# Mutating a nanobody against an E3 ubiquitin-protein ligase

Our target is an E3 ubiquitin-protein ligase, in a sequence that may cover just one domain: MHVSRDRSSLPGYERYGTIVISYYIPSGQQGDEHPNPGKPYQGASRIAYLPDTQEGNKVLKLLDRAFKQRLTFTIGRSSTTGQNNVVTWNDIHHKTSRDGGPTHYGYPDPDYLKRVQDELKAKGIY

Our starting nanobody, numbered sequentially along its chain, is: DVQLQESGGGLVQAGGSLRLSCAASGSISKFQEMGWWRQAPGKEREFVARIDRKGYKVLADSVKGRFTISIDSAENTLALQMNRLKPEDTAVYYCFAAIRDMYWGQGTQVTVSS

Predicted starting complex, target first:
Amino acid sequence: MHVSRDRSSLPGYERYGTIVISYYIPSGQQGDEHPNPGKPYQGASRIAYLPDTQEGNKVLKLLDRAFKQRLTFTIGRSSTTGQNNVVTWNDIHHKTSRDGGPTHYGYPDPDYLKRVQDELKAKGIY
Amino acid sequence: DVQLQESGGGLVQAGGSLRLSCAASGSISKFQEMGWWRQAPGKEREFVARIDRKGYKVLADSVKGRFTISIDSAENTLALQMNRLKPEDTAVYYCFAAIRDMYWGQGTQVTVSS
Repeated sequence: MHVSRDRSSLPGYERYGTIVISYYIPSGQQGDEHPNPGKPYQGASRIAYLPDTQEGNKVLKLLDRAFKQRLTFTIGRSSTTGQNNVVTWNDIHHKTSRDGGPTHYGYPDPDYLKRVQDELKAKGIY
Repeated sequence: DVQLQESGGGLVQAGGSLRLSCAASGSISKFQEMGWWRQAPGKEREFVARIDRKGYKVLADSVKGRFTISIDSAENTLALQMNRLKPEDTAVYYCFAAIRDMYWGQGTQVTVSS
């Protein structure tokens, strides 16, 4: 998990910069904690966006804790491709676009920061 | 489907310069982010630089002041100008581009000899 910041603004947060989160999960072998121990899994690379506000930085800290506890991703079936044994989001929704609104996984989305905090709390991260 | 191809890697002496290029199969104006990561042997892949659609640039502290990232819209390429190279810059350099998902090139080897 890598974090960087820039001065670009997200829709709905025009006075603030952006927190950019990059996840790089290499492919590997499943362990005993995974669904199919000994089987390979396909890794993933993901990018996500938060507004550089006080609440956005709170969410960043929670996402960092979730990632360190291995709660951000799971190994399962991709809802997009149907492939098994791939790294997928573990019910912690990320904004993977800067714009396009909720239907395009982007901003503006005024309630998103609250929703993702509720999802993190459901995973024990608060 | 996005395909990225790096070029410009090679062997150079410390203090020297290299310019990496990354060509994309589609228009690069569609991506929200483009940039470079690198991976030295036995190490995890690390961030080097990125540029967004508006031209804002972010460079890793270890390369700030030495590396410059740019987009050439006419040639549809991303470039990384690397100056005052050090042996610790030795790595495979990967181009990436992002629109919802991240896409990676195959990598180009940069070797900096002392």

The structures and effects we discuss all come from a prediction model, and real binding may differ.

## E33L and R53L

The E33L, R53L variant is predicted to be a much weaker binder than the best design so far, our starting nanobody.

In CDR1, the binder's E33 forms a salt bridge with target R98, hydrogen-bonds to Y49 and rests against I47 and Y49, though it lies near the like-charged D6. In CDR2, the binder's R53 pairs with target D99. Leucine can make neither salt bridges nor side-chain hydrogen bonds, and the model no longer places the nanobody reliably. The lost polar contacts are a plausible cause, but we cannot divide the blame between the mutations.

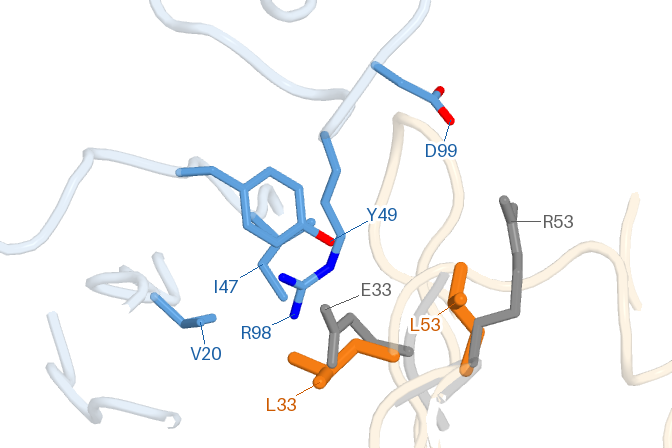
E33L and R53L with target I47, Y49, R98 and D99, showing old side chains in gray, new ones in orange and target residues in blue. In every panel, a dashed line is a polar contact in that particular model; the text goes by what most predictions agree on, which may be fewer bonds.

## R50K and Y56R

For the R50K, Y56R variant, predicted binding deteriorates sharply.

Both positions are in CDR2. The binder's R50 hydrogen-bonds to target S4, forms a salt bridge with D6 and lies against V20, at the price of sitting near the positive R98. The binder's Y56 leans on target R7 and S8. Lysine keeps the charge at 50 but lacks arginine's broad, flat tip, while arginine at 56 could repel target R7. Either might explain why no convincing complex emerges.

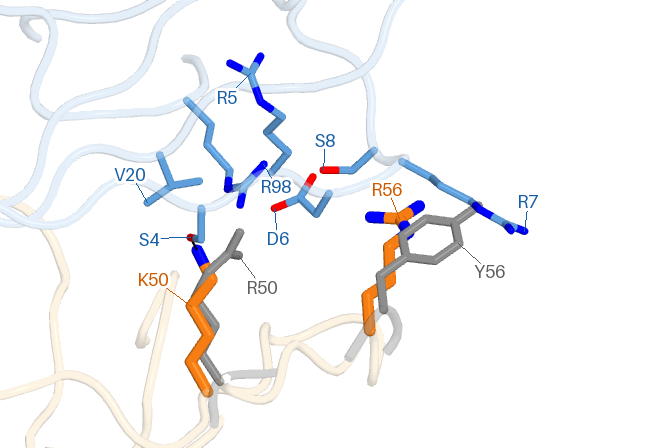
R50K and Y56R with target S4, D6, R7, S8, V20 and R98.

## R50S

Under R50S alone, the interface is expected to become far weaker.

Serine is probably too short to reach the arginine's partners on the target strands, S4, D6 and V20, and the binding arrangement becomes uncertain. With only one mutation, we can say that binder position 50 matters, though not whether through charge or through filling space.

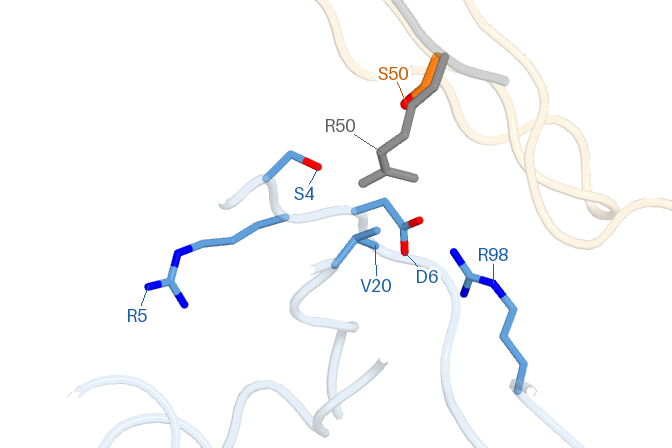
R50S with target S4, D6, V20 and R98.

## K54I and D101P

To sum up K54I with D101P, predicted binding heads steeply downward.

The binder's K54, in CDR2, only grazes target S8 and S9, and its D101, in CDR3, only grazes target R46. Such faint contacts do not explain why the model cannot settle on a complex. Proline restricts the backbone and might distort CDR3, but that is a guess, and the isoleucine could also contribute.

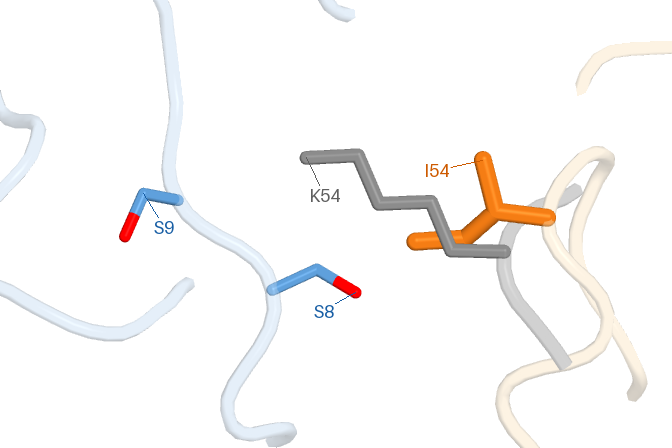
K54I with target S8 and S9.

## Y56F

The Y56F variant's predicted engagement with the target remains about steady.

The binder's tyrosine touches target R7 and S8. Phenylalanine keeps the ring and still rests on S8, so the hydroxyl seems dispensable here. With no clear gain, we stay with the starting nanobody.

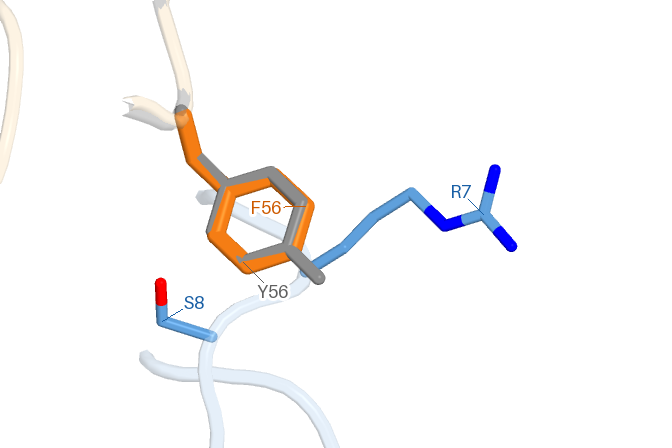
Y56F with target R7 and S8.

## M102A

Honestly, the M102A mutant looks like a big step backward in the prediction.

The binder's M102, in CDR3, lies across S45, R46 and I47 on a target strand. Methionine is long and flexible enough to mold itself to that surface, while alanine offers just a methyl group. The model finds no dependable placement, which suggests that this packing helps anchor the nanobody.

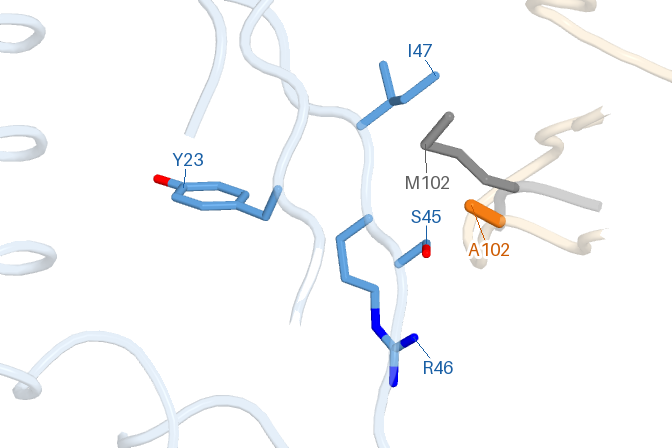
M102A with target S45, R46 and I47.

## Q32D and R100N

The Q32D, R100N variant is predicted to be a stronger binder than the best design so far.

In CDR1, the binder's Q32 packs against target R98 and hydrogen-bonds to its backbone and to D99. Aspartate keeps both R98 contacts, but swaps the bond to D99 for a close approach of like charges, hardly an obvious benefit.

In CDR3, the binder's R100 rests on target Y105. Asparagine instead hydrogen-bonds to target T96, and their backbones bond as well. Fastening that target loop is an appealing explanation, although neither mutation is tested alone. We carry both forward.

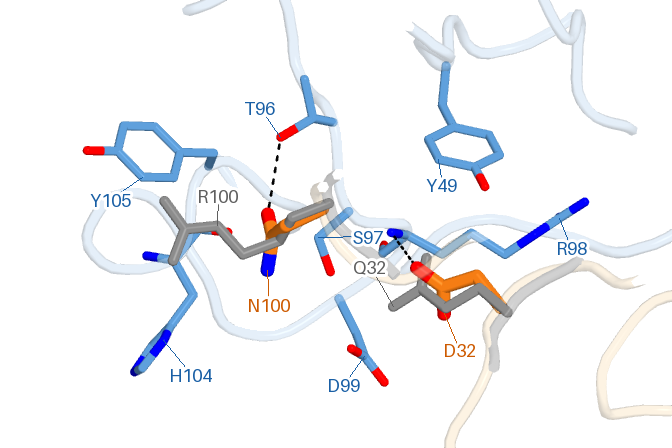
Q32D and R100N with target T96, R98, D99 and Y105.

## R50M

For the R50M variant, predicted binding persists essentially unchanged.

Methionine gives up the binder's hydrogen bond to target S4 and its contacts with D6, salt bridge included, but still packs against V20. It also removes a positive charge near target R98, which may offset those losses. So charge is not essential here, and the earlier serine may have lacked the reach to cover V20. We keep the arginine.

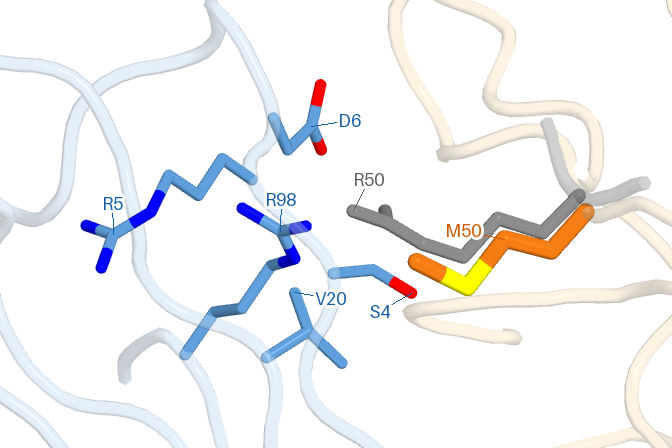
R50M with target S4, D6, V20 and R98.

## D52P and R53W

Under D52P and R53W, the interface is expected to become neither stronger nor weaker.

In CDR2, the binder's D52 hydrogen-bonds to target S8 and pairs with R98, but sits near the negative D6. Proline only brushes these residues. Next door, tryptophan loses the binder's R53 salt bridge to target D99 and finds no lasting contact.

Relief of the repulsion from D6 may balance the losses. The R53 salt bridge appears expendable in this setting, which casts some suspicion on E33L in our first design. We adopt neither mutation.

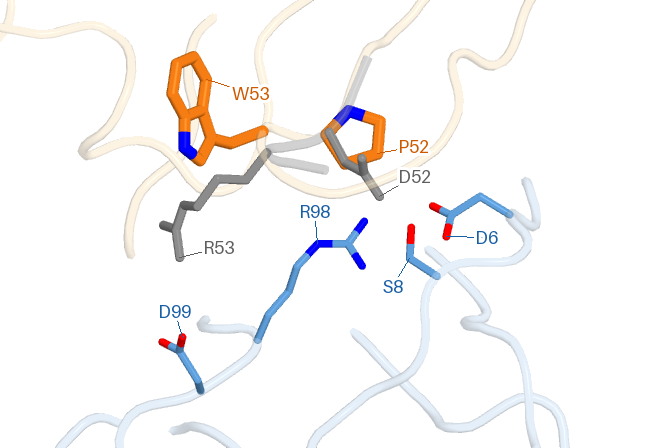
D52P and R53W with target D6, S8, R98 and D99.

## R50K and Y56F

For R50K with Y56F, the direction of predicted binding is sharply down.

Beforehand, the binder's R50 engages target S4, D6 and V20, and its Y56 rests on D6 and R7. Afterward, there is no trustworthy complex to inspect. Y56F was harmless in the starting nanobody, so lysine is the likelier cause. It may retain the repulsion from target R98 without reproducing arginine's hydrogen bonding or methionine's nonpolar fit.

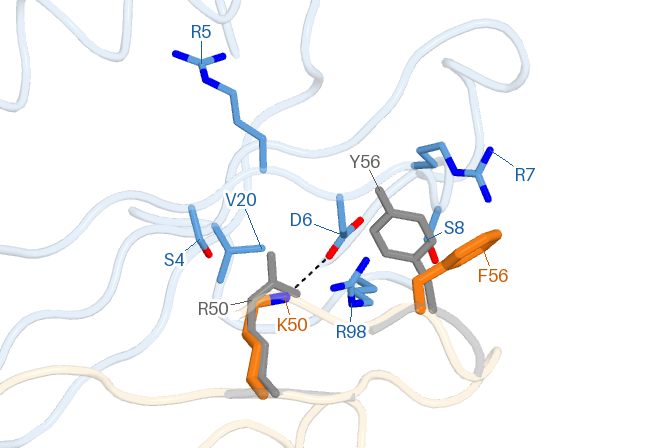
R50K and Y56F with target S4, D6, R7, V20 and R98.

## R50T and R53Y

The R50T, R53Y variant's engagement with the target likely fades a great deal, going by the model.

Threonine is short and branched, poorly suited to replacing the binder's R50 against target S4, D6 and V20. Tyrosine at 53 cannot form the salt bridge to target D99. The nanobody's placement becomes unreliable, and our results with serine at 50 and tryptophan at 53 point toward the threonine without isolating it.

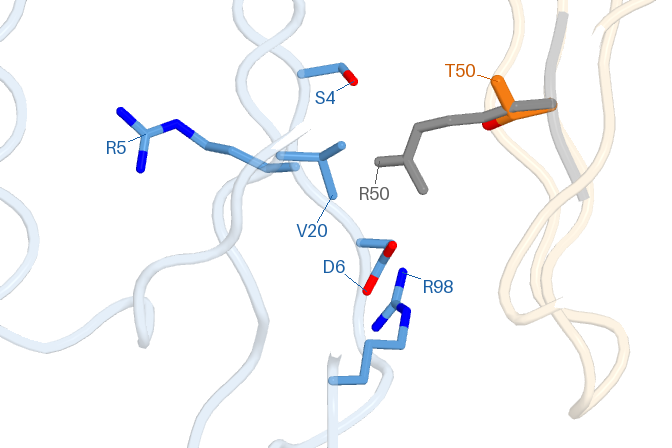
R50T, overlaid on the earlier design's pose, with target S4, D6, V20 and R98.

## D52T

Honestly, the D52T mutant looks like an improvement in predicted binding.

The binder's aspartate bonds to target S8 and R98 while crowding the like-charged D6. Threonine gives up those bonds, removes the repulsion and packs against R98. Proline also removed the charge, with no net gain alongside R53W, so the benefit may come from combining neutrality with a better fit. D52T joins Q32D and R100N in the best design so far.

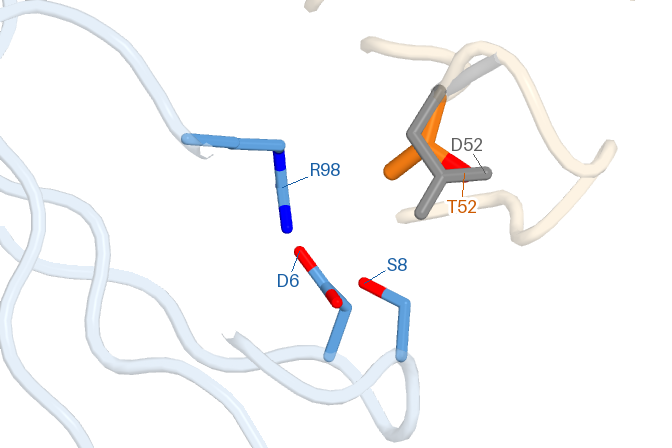
D52T with target D6, S8 and R98.

## D32W and R50L

The D32W, R50L variant is predicted to bind far more weakly than the best design so far.

The binder's D32 sits against target R98 and bonds to its backbone, where tryptophan may be too bulky. Leucine cannot make the binder's R50 bonds to target S4 and D6, and being shorter than methionine and branched, it may fit V20 less well. The model yields no clear arrangement, and either mutation could be responsible.

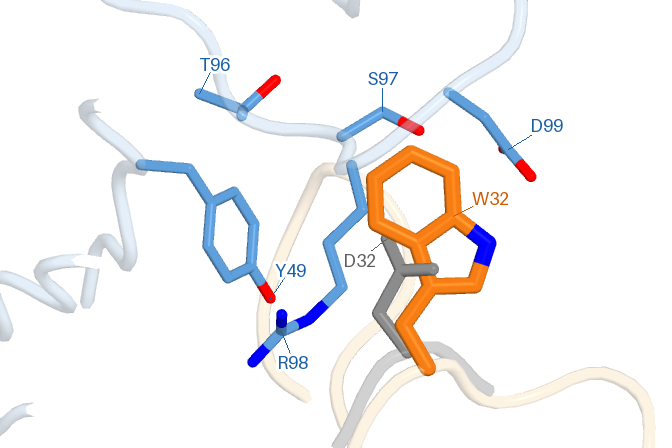
D32W, overlaid on the earlier design's pose, with target S97, R98 and D99.

## D32H and Y56F

For the D32H, Y56F variant, binding probably stays about the same, according to the prediction.

Histidine at binder position 32 preserves the packing on target R98 and the bond to its backbone. It also sheds the repulsion from D99 and both touches and hydrogen-bonds to S97. Phenylalanine at 56 keeps the tyrosine's contacts with target R7 and S8. The added contacts bring no evident gain, so we leave both mutations behind.

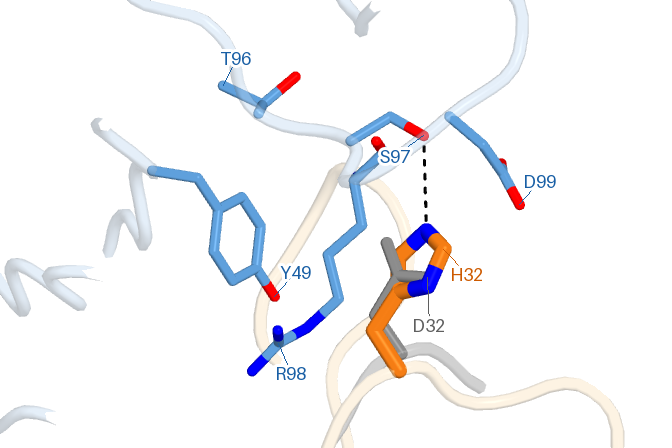
D32H with target S97, R98 and D99.

## K54R and I99K

Under K54R and I99K, the interface is expected to become stronger.

In the best design so far, neither binder residue holds a consistent contact. Arginine at 54 only skims target S8 and S9. Lysine at 99, in CDR3, hydrogen-bonds to target S97 and forms a salt bridge with target D99. A flexible, positive side chain suits this polar loop, so the lysine is the more plausible contributor, though the pair is only tested together. We carry both forward.

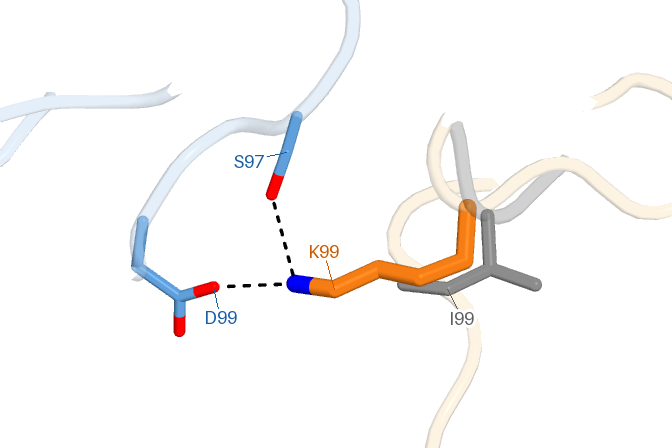
I99K with target S97 and D99.

## D32R and Y56F

The summary for D32R with Y56F is a steep fall in predicted binding.

The binder's D32 nestles against target R98, and its Y56 against target R7 and S8. With both replaced, the model cannot place the nanobody with confidence. Since Y56F is tolerated in other designs, suspicion falls on the arginine. It might attract target D99, but it also brings a long, positive side chain next to R98. We keep D32 and Y56.

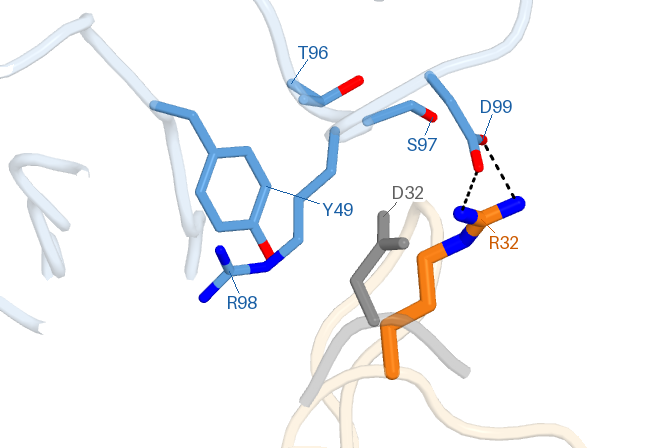
D32R with target S97, R98 and D99.

## What this target wants from a binder

The best design overall carries Q32D, D52T, K54R, I99K and R100N. It is predicted to bind far better than the starting nanobody, with a confidently modelled interface.

Its sequence is: DVQLQESGGGLVQAGGSLRLSCAASGSISKFDEMGWWRQAPGKEREFVARITRRGYKVLADSVKGRFTISIDSAENTLALQMNRLKPEDTAVYYCFAAKNDMYWGQGTQVTVSS

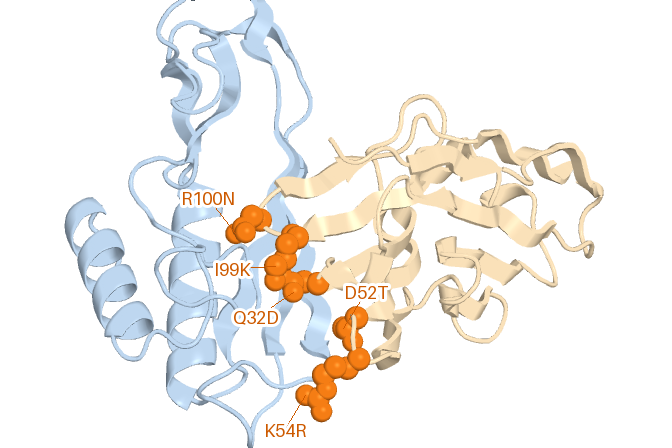
The final complex, with the target in pale blue, the binder in pale orange and side chains that differ from the start as orange spheres.

On the target's strands, the predictions favor keeping the surface covered. Binder position 50 needs to reach target V20, with arginine or methionine, and binder M102 lies on target S45 and R46. The binder's E33 bonds to target Y49 and R98. Its framework residues W37, R45, F47 and W104 contact target H2, S22, Y24 and S45, though their importance is untested.

Along the target loop from T96 to D99, the predictions favor polar partners: lysine at binder position 99, asparagine at 100, and a moderately sized aspartate or histidine at 32. Near target D6 and S8, they favor neutral threonine at 52, which hydrogen-bonds to S8 in the final model, and accept either tyrosine or phenylalanine at 56.

The clearest things to avoid are serine at binder position 50 and alanine at 102. Paired mutations also argue, less directly, against lysine, threonine or leucine at 50, tryptophan or arginine at 32, leucine at 33, and K54I combined with D101P.